# A minibinder on the surface of gamma-glutamylcyclotransferase

The surface covered by this binder ran across a short, charged helix near the target's N terminus, a helical stretch near its C terminus, and some neighbouring strands and loops. The target was gamma-glutamylcyclotransferase from Clupeocephala, and the binder was a three-helix protein of 94 residues.

The target sequence: LSETGYFMYFAFGSNLLKERLQLKNPSAVFHCVGRLKGYALKFGLWGDYVDCRWHGGVATIEESPDEDVWGVVWKMGEDNLTSLDKQEEVDKGVYSPLEVKVETETGPIFCRTYKMNKFRPHLPSPQYKEVYFTSITVRNSLDISCQ

The starting binder: ESNREKVLRIFREQLRKLNALIAFLKERLKTATGEKRREVMADYKQAKSSRDQLKEYIRRLENGEKISPRESGMAALLLVMMILLAMGDALANQ

Predicted structure:
């Protein structure tokens, strides 16, 4: 009988997009929304070679006391572990996996997530920079006015 | 402008941009084939789902409904998801 287990995966970047994730990782099932404390969402570039052609950065997380990152917790079949690592270019050293404790409505869940190596901050395009700051404004405004 | 009014203004602006993205992706589907078509279809479905969620937040805020801290995190997440969709392919070059 099947010996396939599962693991929990915390996404905060492109893999928030359920439809995209499931193209390459068909066993992915939405579990819940989660909050990763002690990290901040950042945009940047990997290494020195990438900024020649790009106008903006990609998403990563960096340790940052007193901040948090909201994302999605996915339940993943173990058979998608290699696929997910490949998607994150772990073998090329672009992202590295790590285990994090994610706060959820039903309590903490330990999740695999990915953090960019050799992160260099890079300003996104003006449109993307505006939306990034807008997301912070929206969260703060809702927390204040809708308690 | 109250914080609720500020968020509503932001969400309505984002809804307009999201509708434009959906229209753009729908046109891309007319010519996309193979693996590219699957990717465009995934983005199209995601954009429509995000639009439905954003409309619901707008409705709730217009009606004065309370938004929990968990829900405020999810609302900010919707905006991050829109950034990610825009980063994939330019919908309308800005």

Every structure and outcome here came from computation, and none from an assay. Each trial edited the best binder so far, which we will call the template, and edits were carried forward only when they improved on it.

## The first helix and the charged edge

Trial 1 paired Q14W with R70N. The binder's Gln14 only grazed target Val131, while its Arg70 formed a salt bridge with target Glu105. The variant was predicted to bind more tightly, and it became the template. The binder shifted, with Trp14 lying against target Val131, Thr134 and Ser135 and hydrogen bonding to Thr134, while Asn70 gave up the salt bridge. The broad indole ring plausibly covered surface that glutamine left open, although neither edit was tested alone.

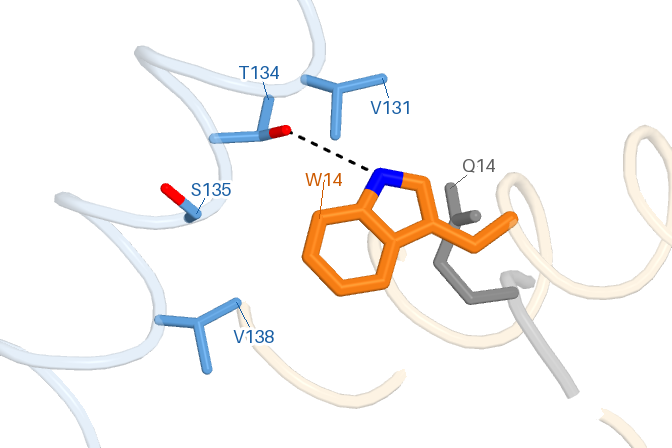
Q14W beside target Val131, Thr134, Ser135 and Val138, with the old side chain gray, the new one orange and target residues blue. These views use one predicted model apiece and draw its polar contacts as dashes; the text counts only contacts that most of the models share.

Trial 2 brought R28Y and Q46V. The binder's Arg28 had no lasting partner, while its Gln46 rested on target Leu17 and Glu19 and hydrogen bonded to the backbone of Lys18 and Glu19. Relative to the template, the variant was expected to bind far worse. Tyr28 found no partner either, and Val46 kept the packing without the hydrogen bonds. That exposed backbone probably called for a polar side chain.

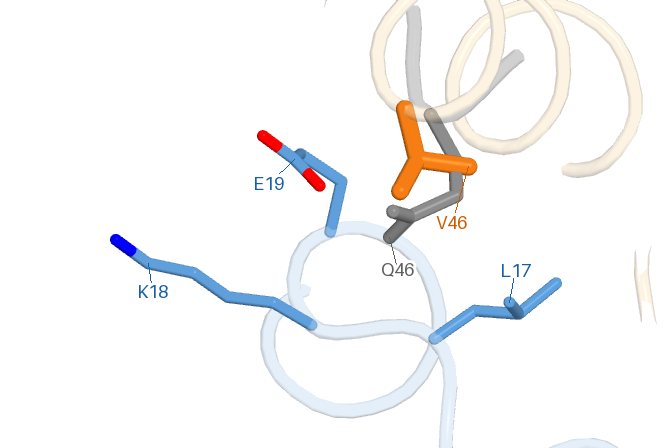
Q46V beside target Leu17, Lys18 and Glu19.

Trial 3 combined E39R and D43E. The binder's Glu39 brushed target Leu23, and its Asp43 lay against target Arg20 in a salt bridge. For predicted binding, the result was a loss relative to the template. Glu43 preserved the bridge but not the packing, and Arg39 sat near target Arg20 and Arg53. Repulsion between positive charges was a likely contributor.

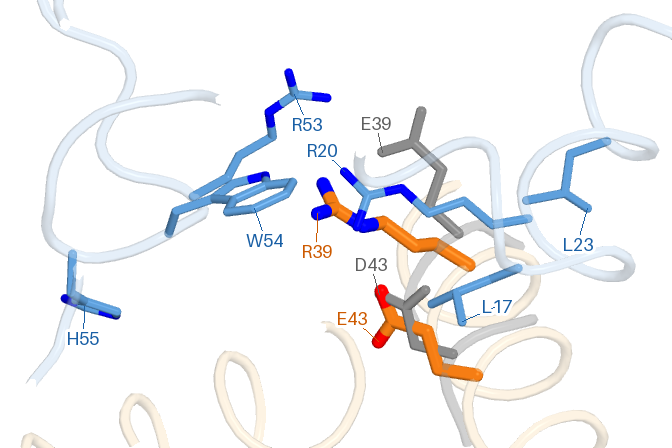
D43E and E39R with target Arg20, Leu23, Arg53 and their neighbours.

Trial 4 made W14I and Q94S. The binder's Trp14 covered target Val131, Thr134 and Ser135, and its terminal Gln94 just reached target Arg53. In short, the prediction was much weaker binding. Neither new residue held a steady contact, and the binder shifted. Isoleucine, though hydrophobic, presumably lacked tryptophan's reach.

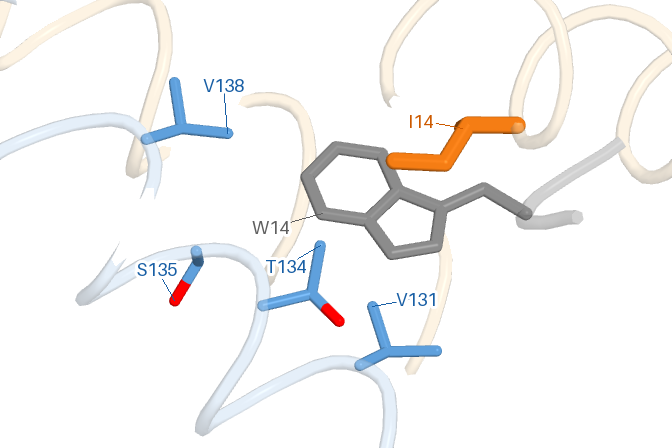
W14I beside target Val131, Thr134, Ser135 and Val138.

## The third helix and its surroundings

Trial 5 joined D43Y to I83L. The binder's Asp43 paired with target Arg20, and its Ile83 sat against target Gly13, Leu16 and Leu17. With these edits made, the template remained by far the better predicted binder. Tyr43 met target Leu17 and Arg20, with a hydrogen bond replacing the salt bridge, while Leu83 kept the old partners and added target Ser14. The lost charge pair or leucine's different branching could have been responsible.

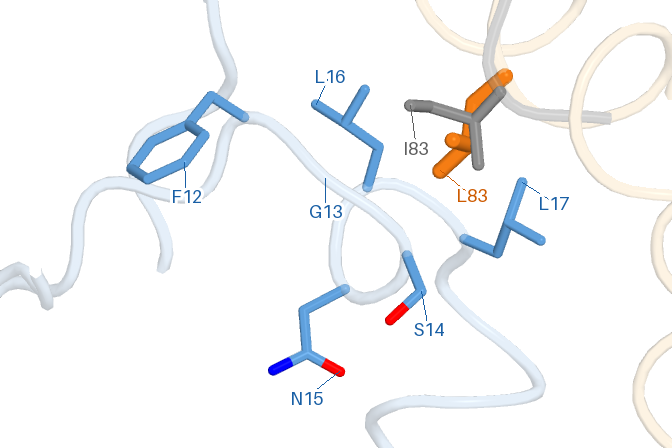
I83L beside the target segment from Phe12 to Leu17.

Trial 6 introduced L79V and D89H. The binder's Leu79 nestled among target Leu16, Val33, Trp70 and Gly71, and its Asp89 touched target Gln127 and hydrogen bonded to Ser125. Judged against the template, the variant's modelled hold was looser. In a shifted pose, Val79 faced target Thr134, Ser135 and Val138, and His89 had no stable partner. Valine may have been too short for leucine's pocket, though the missing hydrogen bond could also have mattered.

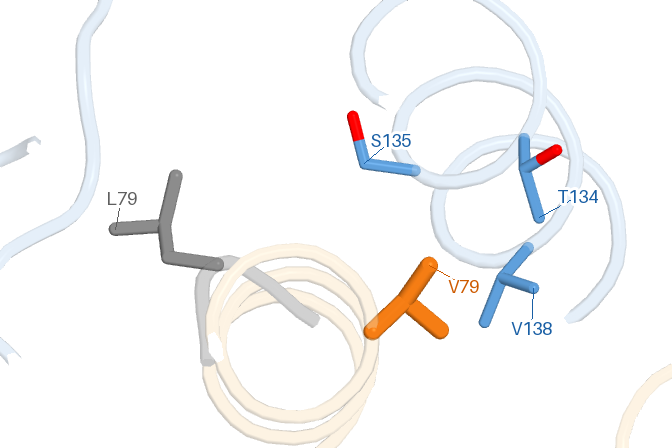
L79V near target Thr134, Ser135 and Val138, with the old binder laid onto the new pose.

Trial 7 tested K6Q and L91I. The binder's Lys6 leaned on target Thr137, and its Leu91 skimmed target Arg53. The computed complex was less tight than the template's. Both contacts survived, and Gln6 even added a hydrogen bond to target Ser141. Elsewhere, Trp14 lost target Val131 and Leu79 lost target Val33, but the edited sites themselves offered no clear explanation.

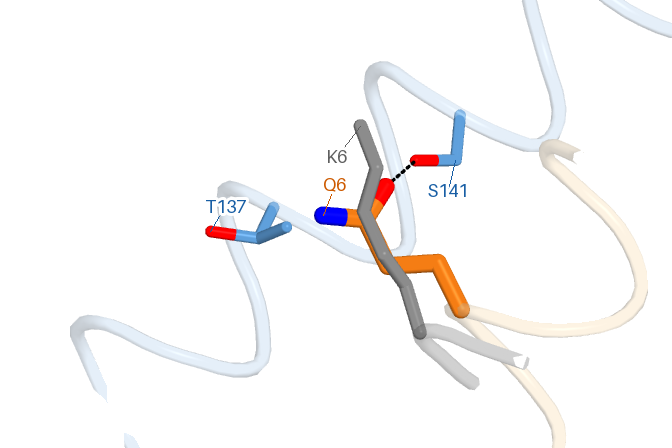
K6Q beside target Thr137 and Ser141.

Trial 8 paired N3H with L79R. The binder's Asn3 touched target Ser141, and its Leu79 occupied the pocket by target Leu16 and Trp70. Relative to the template, the variant was predicted to bind far worse. It could not be placed reliably on the target, so its contacts were unknown. A charge in that largely nonpolar pocket was a reasonable suspect.

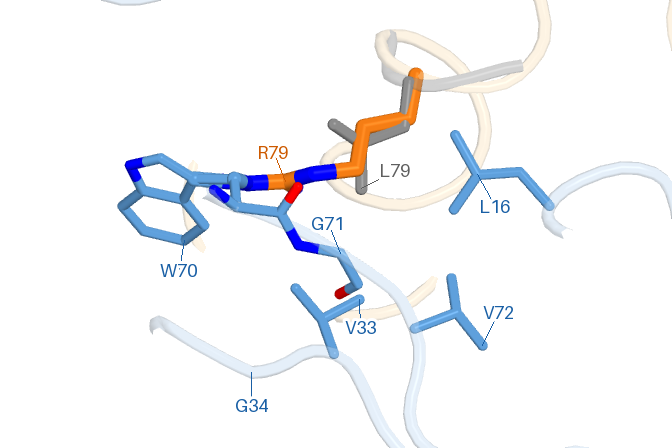
L79R with target Leu16, Val33, Trp70, Gly71 and their neighbours.

Trial 9 combined N70D and I83M. The binder's Asn70 lightly met target Glu105 and Arg139, and its Ile83 lay on target Gly13, Leu16 and Leu17. Computed binding showed a loss against the template. Met83 made no lasting contact, and Asp70 only grazed target Glu105. Flexible methionine may have fitted less well than compact isoleucine, and bringing two acids together may have added a cost.

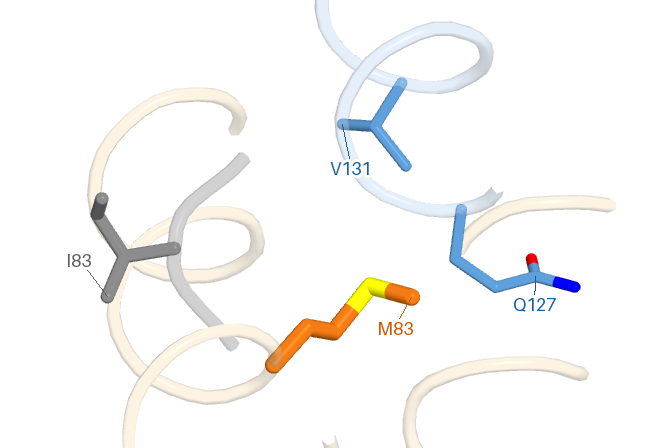
I83M near target Gln127 and Val131, with the old binder laid onto the new pose.

## The target's C-terminal helices and the adjoining pocket

Trial 10 made W14Q and M82S. The binder's Trp14 covered target Val131, Thr134 and Ser135, and its Met82 pressed against target Val131 and Tyr132. In brief, weaker binding was expected. Neither polar replacement kept a steady contact, and the binder shifted, losing salt bridges to target Glu130 and Lys24. This helical face seemed to prefer nonpolar cover.

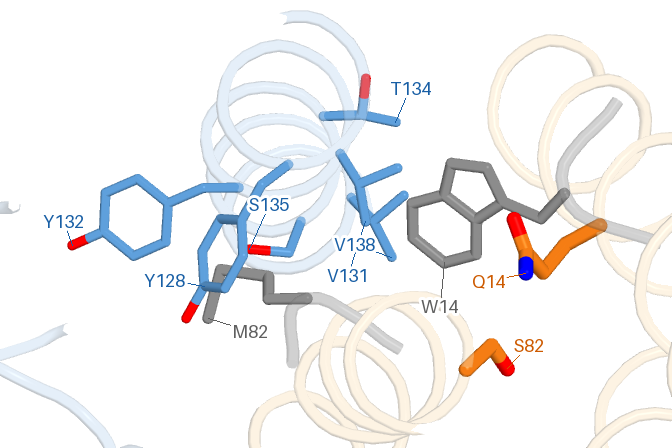
W14Q and M82S along the target helix, including Val131, Tyr132, Thr134 and Ser135.

Trial 11 brought I10M and L85V. The binder's Ile10 touched target Thr134, Thr137 and Val138, while its Leu85 met target Gln127 and Val131, with a backbone hydrogen bond to Gln127. Once these edits were in, the template was still much the better binder in the prediction. The pose moved, leaving Met10 with only target Thr137 and putting Val85 against target Leu17. Both edits preserved hydrophobic character, so shape was the likelier issue.

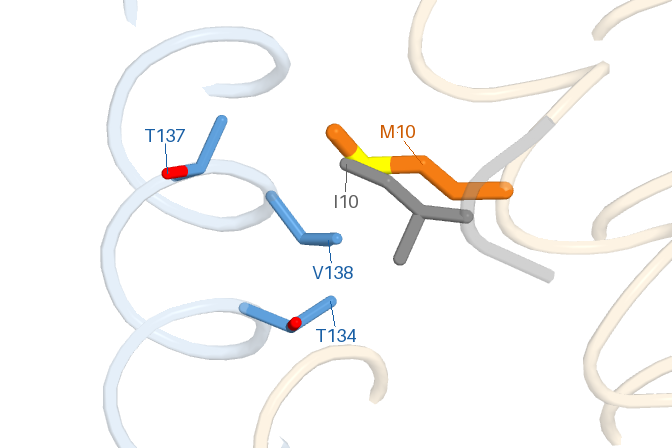
I10M beside target Thr134, Thr137 and Val138.

Trial 12 introduced R38M and L79F. The binder's Arg38 rested on target Leu23, and its Leu79 sat among target Leu16, Val33, Trp70 and Gly71. Beside the template's, the variant's predicted grip was far looser. Met38 kept its partner, while Phe79 retained target Leu16 and Trp70 but lost Val33 and Gly71. The rigid ring probably matched the pocket poorly.

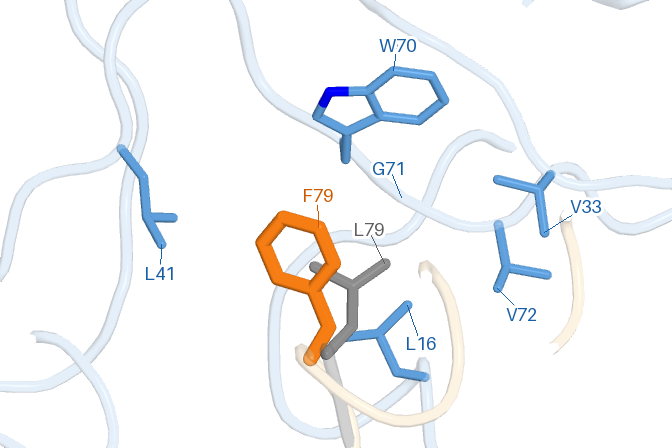
L79F with target Leu16, Val33, Leu41, Trp70, Gly71 and Val72.

Trial 13 tested M74I and M82P. The binder's Met74 touched target Leu142, and its Met82 touched target Val131 and Tyr132. The modelled complex was far tighter, and this variant became the template. Ile74 stayed on target Leu142, and Pro82 added target Tyr128 to the old partners. The binder also gained packing on target Phe30 and Leu16, although Trp14 lost its hydrogen bond. Proline often disrupts a helix, but here its compact ring may have let the third helix settle more snugly. The credit belonged to the pair, since neither edit was isolated.

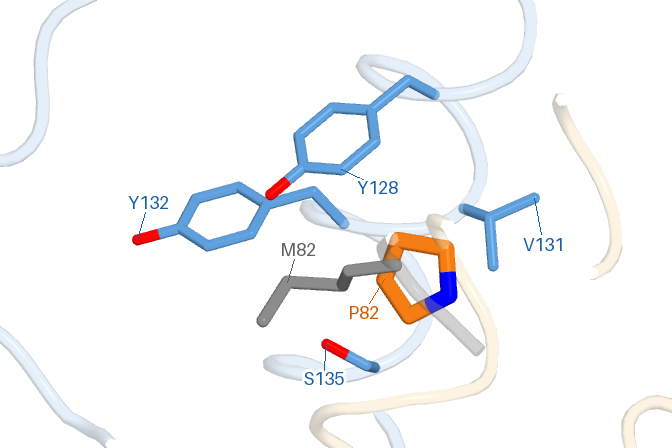
M82P beside target Tyr128, Val131, Tyr132 and Ser135.

Trial 14 paired V7Y with F11I. The binder's Val7 met target Val138 and Leu142, and its Phe11 shared Val138. Relative to the new template, the variant was expected to bind worse. Tyr7 lay on target Thr137, Val138 and Ser141, while Ile11 lost contact. Moving the aromatic bulk one turn along the helix probably upset the fit, as the binder's Asn3 and Ile10 also lost packing.

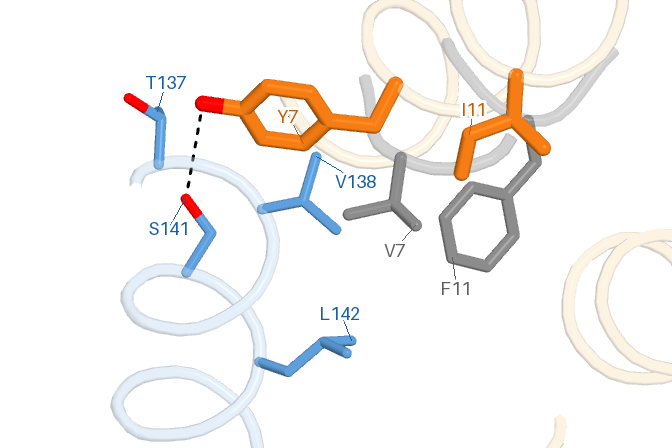
V7Y and F11I beside target Thr137, Val138, Ser141 and Leu142.

## The centre and rims of the interface

Trial 15 combined W14Q and I83F. The binder's Trp14 still covered target Val131, Thr134 and Ser135, and its Ile83 now touched target Leu16, Leu17 and Trp54. The result for predicted binding was a large loss relative to the template. Gln14 had no steady partner, the binder shifted, and Phe83 landed on target Gln127 and Tyr128. Giving up both original footholds was the likely cost.

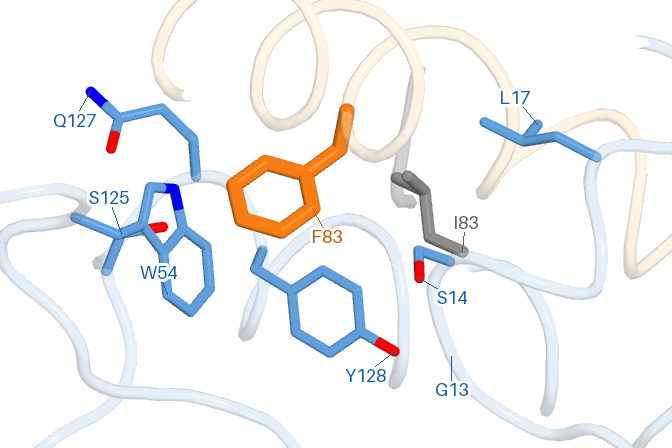
I83F with target residues including Leu17, Trp54, Gln127 and Tyr128.

Trial 16 made N3T and A76L. The binder's Asn3 touched target Ser141, and its Ala76 sat against target Phe30. The short version was much worse predicted binding. Thr3 still reached target Ser141, but the binder took a different pose in which Leu76 had no lasting contact. Perhaps the original arrangement had room for little more than alanine's methyl group.

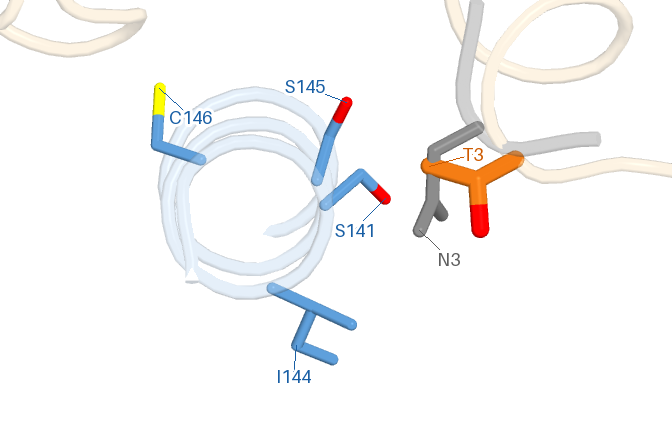
N3T beside target Ser141, Ile144, Ser145 and Cys146.

Trial 17 joined N70R to L79R. The binder's Asn70 brushed target Glu105, and its Leu79 filled the pocket by target Leu16 and Trp70. Making these edits left the template the far better binder, as computed. Arg70 formed a salt bridge with target Asp143. Arg79 lay against target Leu16 and Trp70, hydrogen bonding to Tyr128 and to the backbone of Phe12 and Trp70. Those bonds probably could not repay the cost of stripping water from a charged group.

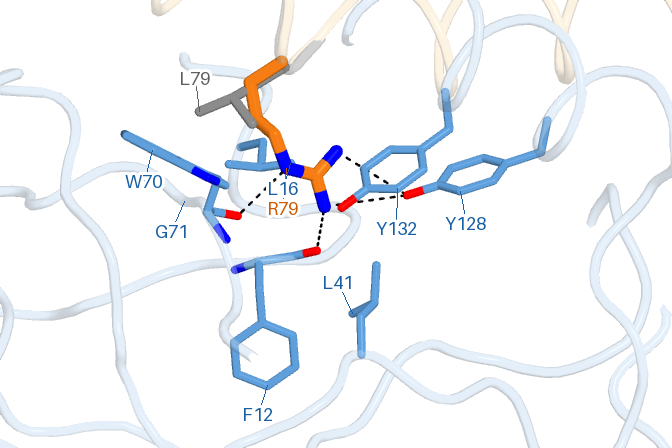
L79R with target residues including Phe12, Leu16, Trp70 and Tyr128.

Trial 18 introduced S2T and Q46D. The binder's Ser2 had no regular partner, while its Gln46 rested on target Leu17 and Glu19 and bonded to the backbone of Lys18 and Glu19. Judged against the template, the predicted hold was about the same, so the edits were not kept. Thr2 remained unengaged, and Asp46 preserved the old contacts while adding a hydrogen bond to the backbone of target Arg20. Either hydrogen bond acceptor apparently suited this spot.

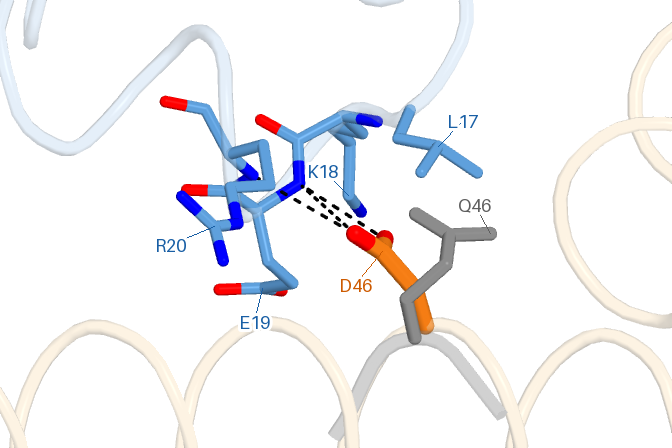
Q46D beside target Leu17, Lys18, Glu19 and Arg20.

## The whole interface

The best design came from trial 13 and carried Q14W, R70N, M74I and M82P. It was predicted to bind far better than the starting binder, with a confidently modelled interface.

Its sequence: ESNREKVLRIFREWLRKLNALIAFLKERLKTATGEKRREVMADYKQAKSSRDQLKEYIRRLENGEKISPNESGIAALLLVMPILLAMGDALANQ

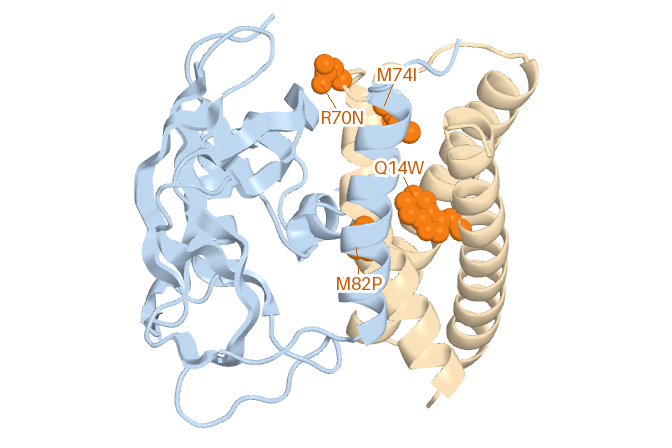
The final complex, with the target pale blue, the binder pale orange and the side chains that differ from the start as orange spheres.

So what did this target want? Because edits came in pairs, the lesson at any one position remained an inference. Along the binder's third helix, the predictions favored closely fitted nonpolar side chains: Leu79 in the pocket of target Leu16, Val33, Trp70 and Gly71, Ile83 against target Leu16 and Leu17, and a small Ala76 against target Phe30. They also favored Pro82 against target Tyr128, Val131 and Tyr132, together with Ile74 on target Leu142.

On the binder's first helix, they favored a broad aromatic Trp14 over target Val131, Thr134 and Ser135, supported by Val7, Ile10 and Phe11 around target Val138. On its second helix, they favored polar chemistry, with Asp43 opposite target Arg20 and either glutamine or aspartate at position 46 to meet the target's backbone.

The binder edits to avoid, by these predictions, were a positive charge at 39, a shorter, aromatic or charged residue at 79, extra bulk at 76, and removal of the tryptophan at 14. Even mild hydrophobic swaps at 10, 83 and 85 came with losses, and added hydrogen bonds did not rescue variants whose packing had been disturbed.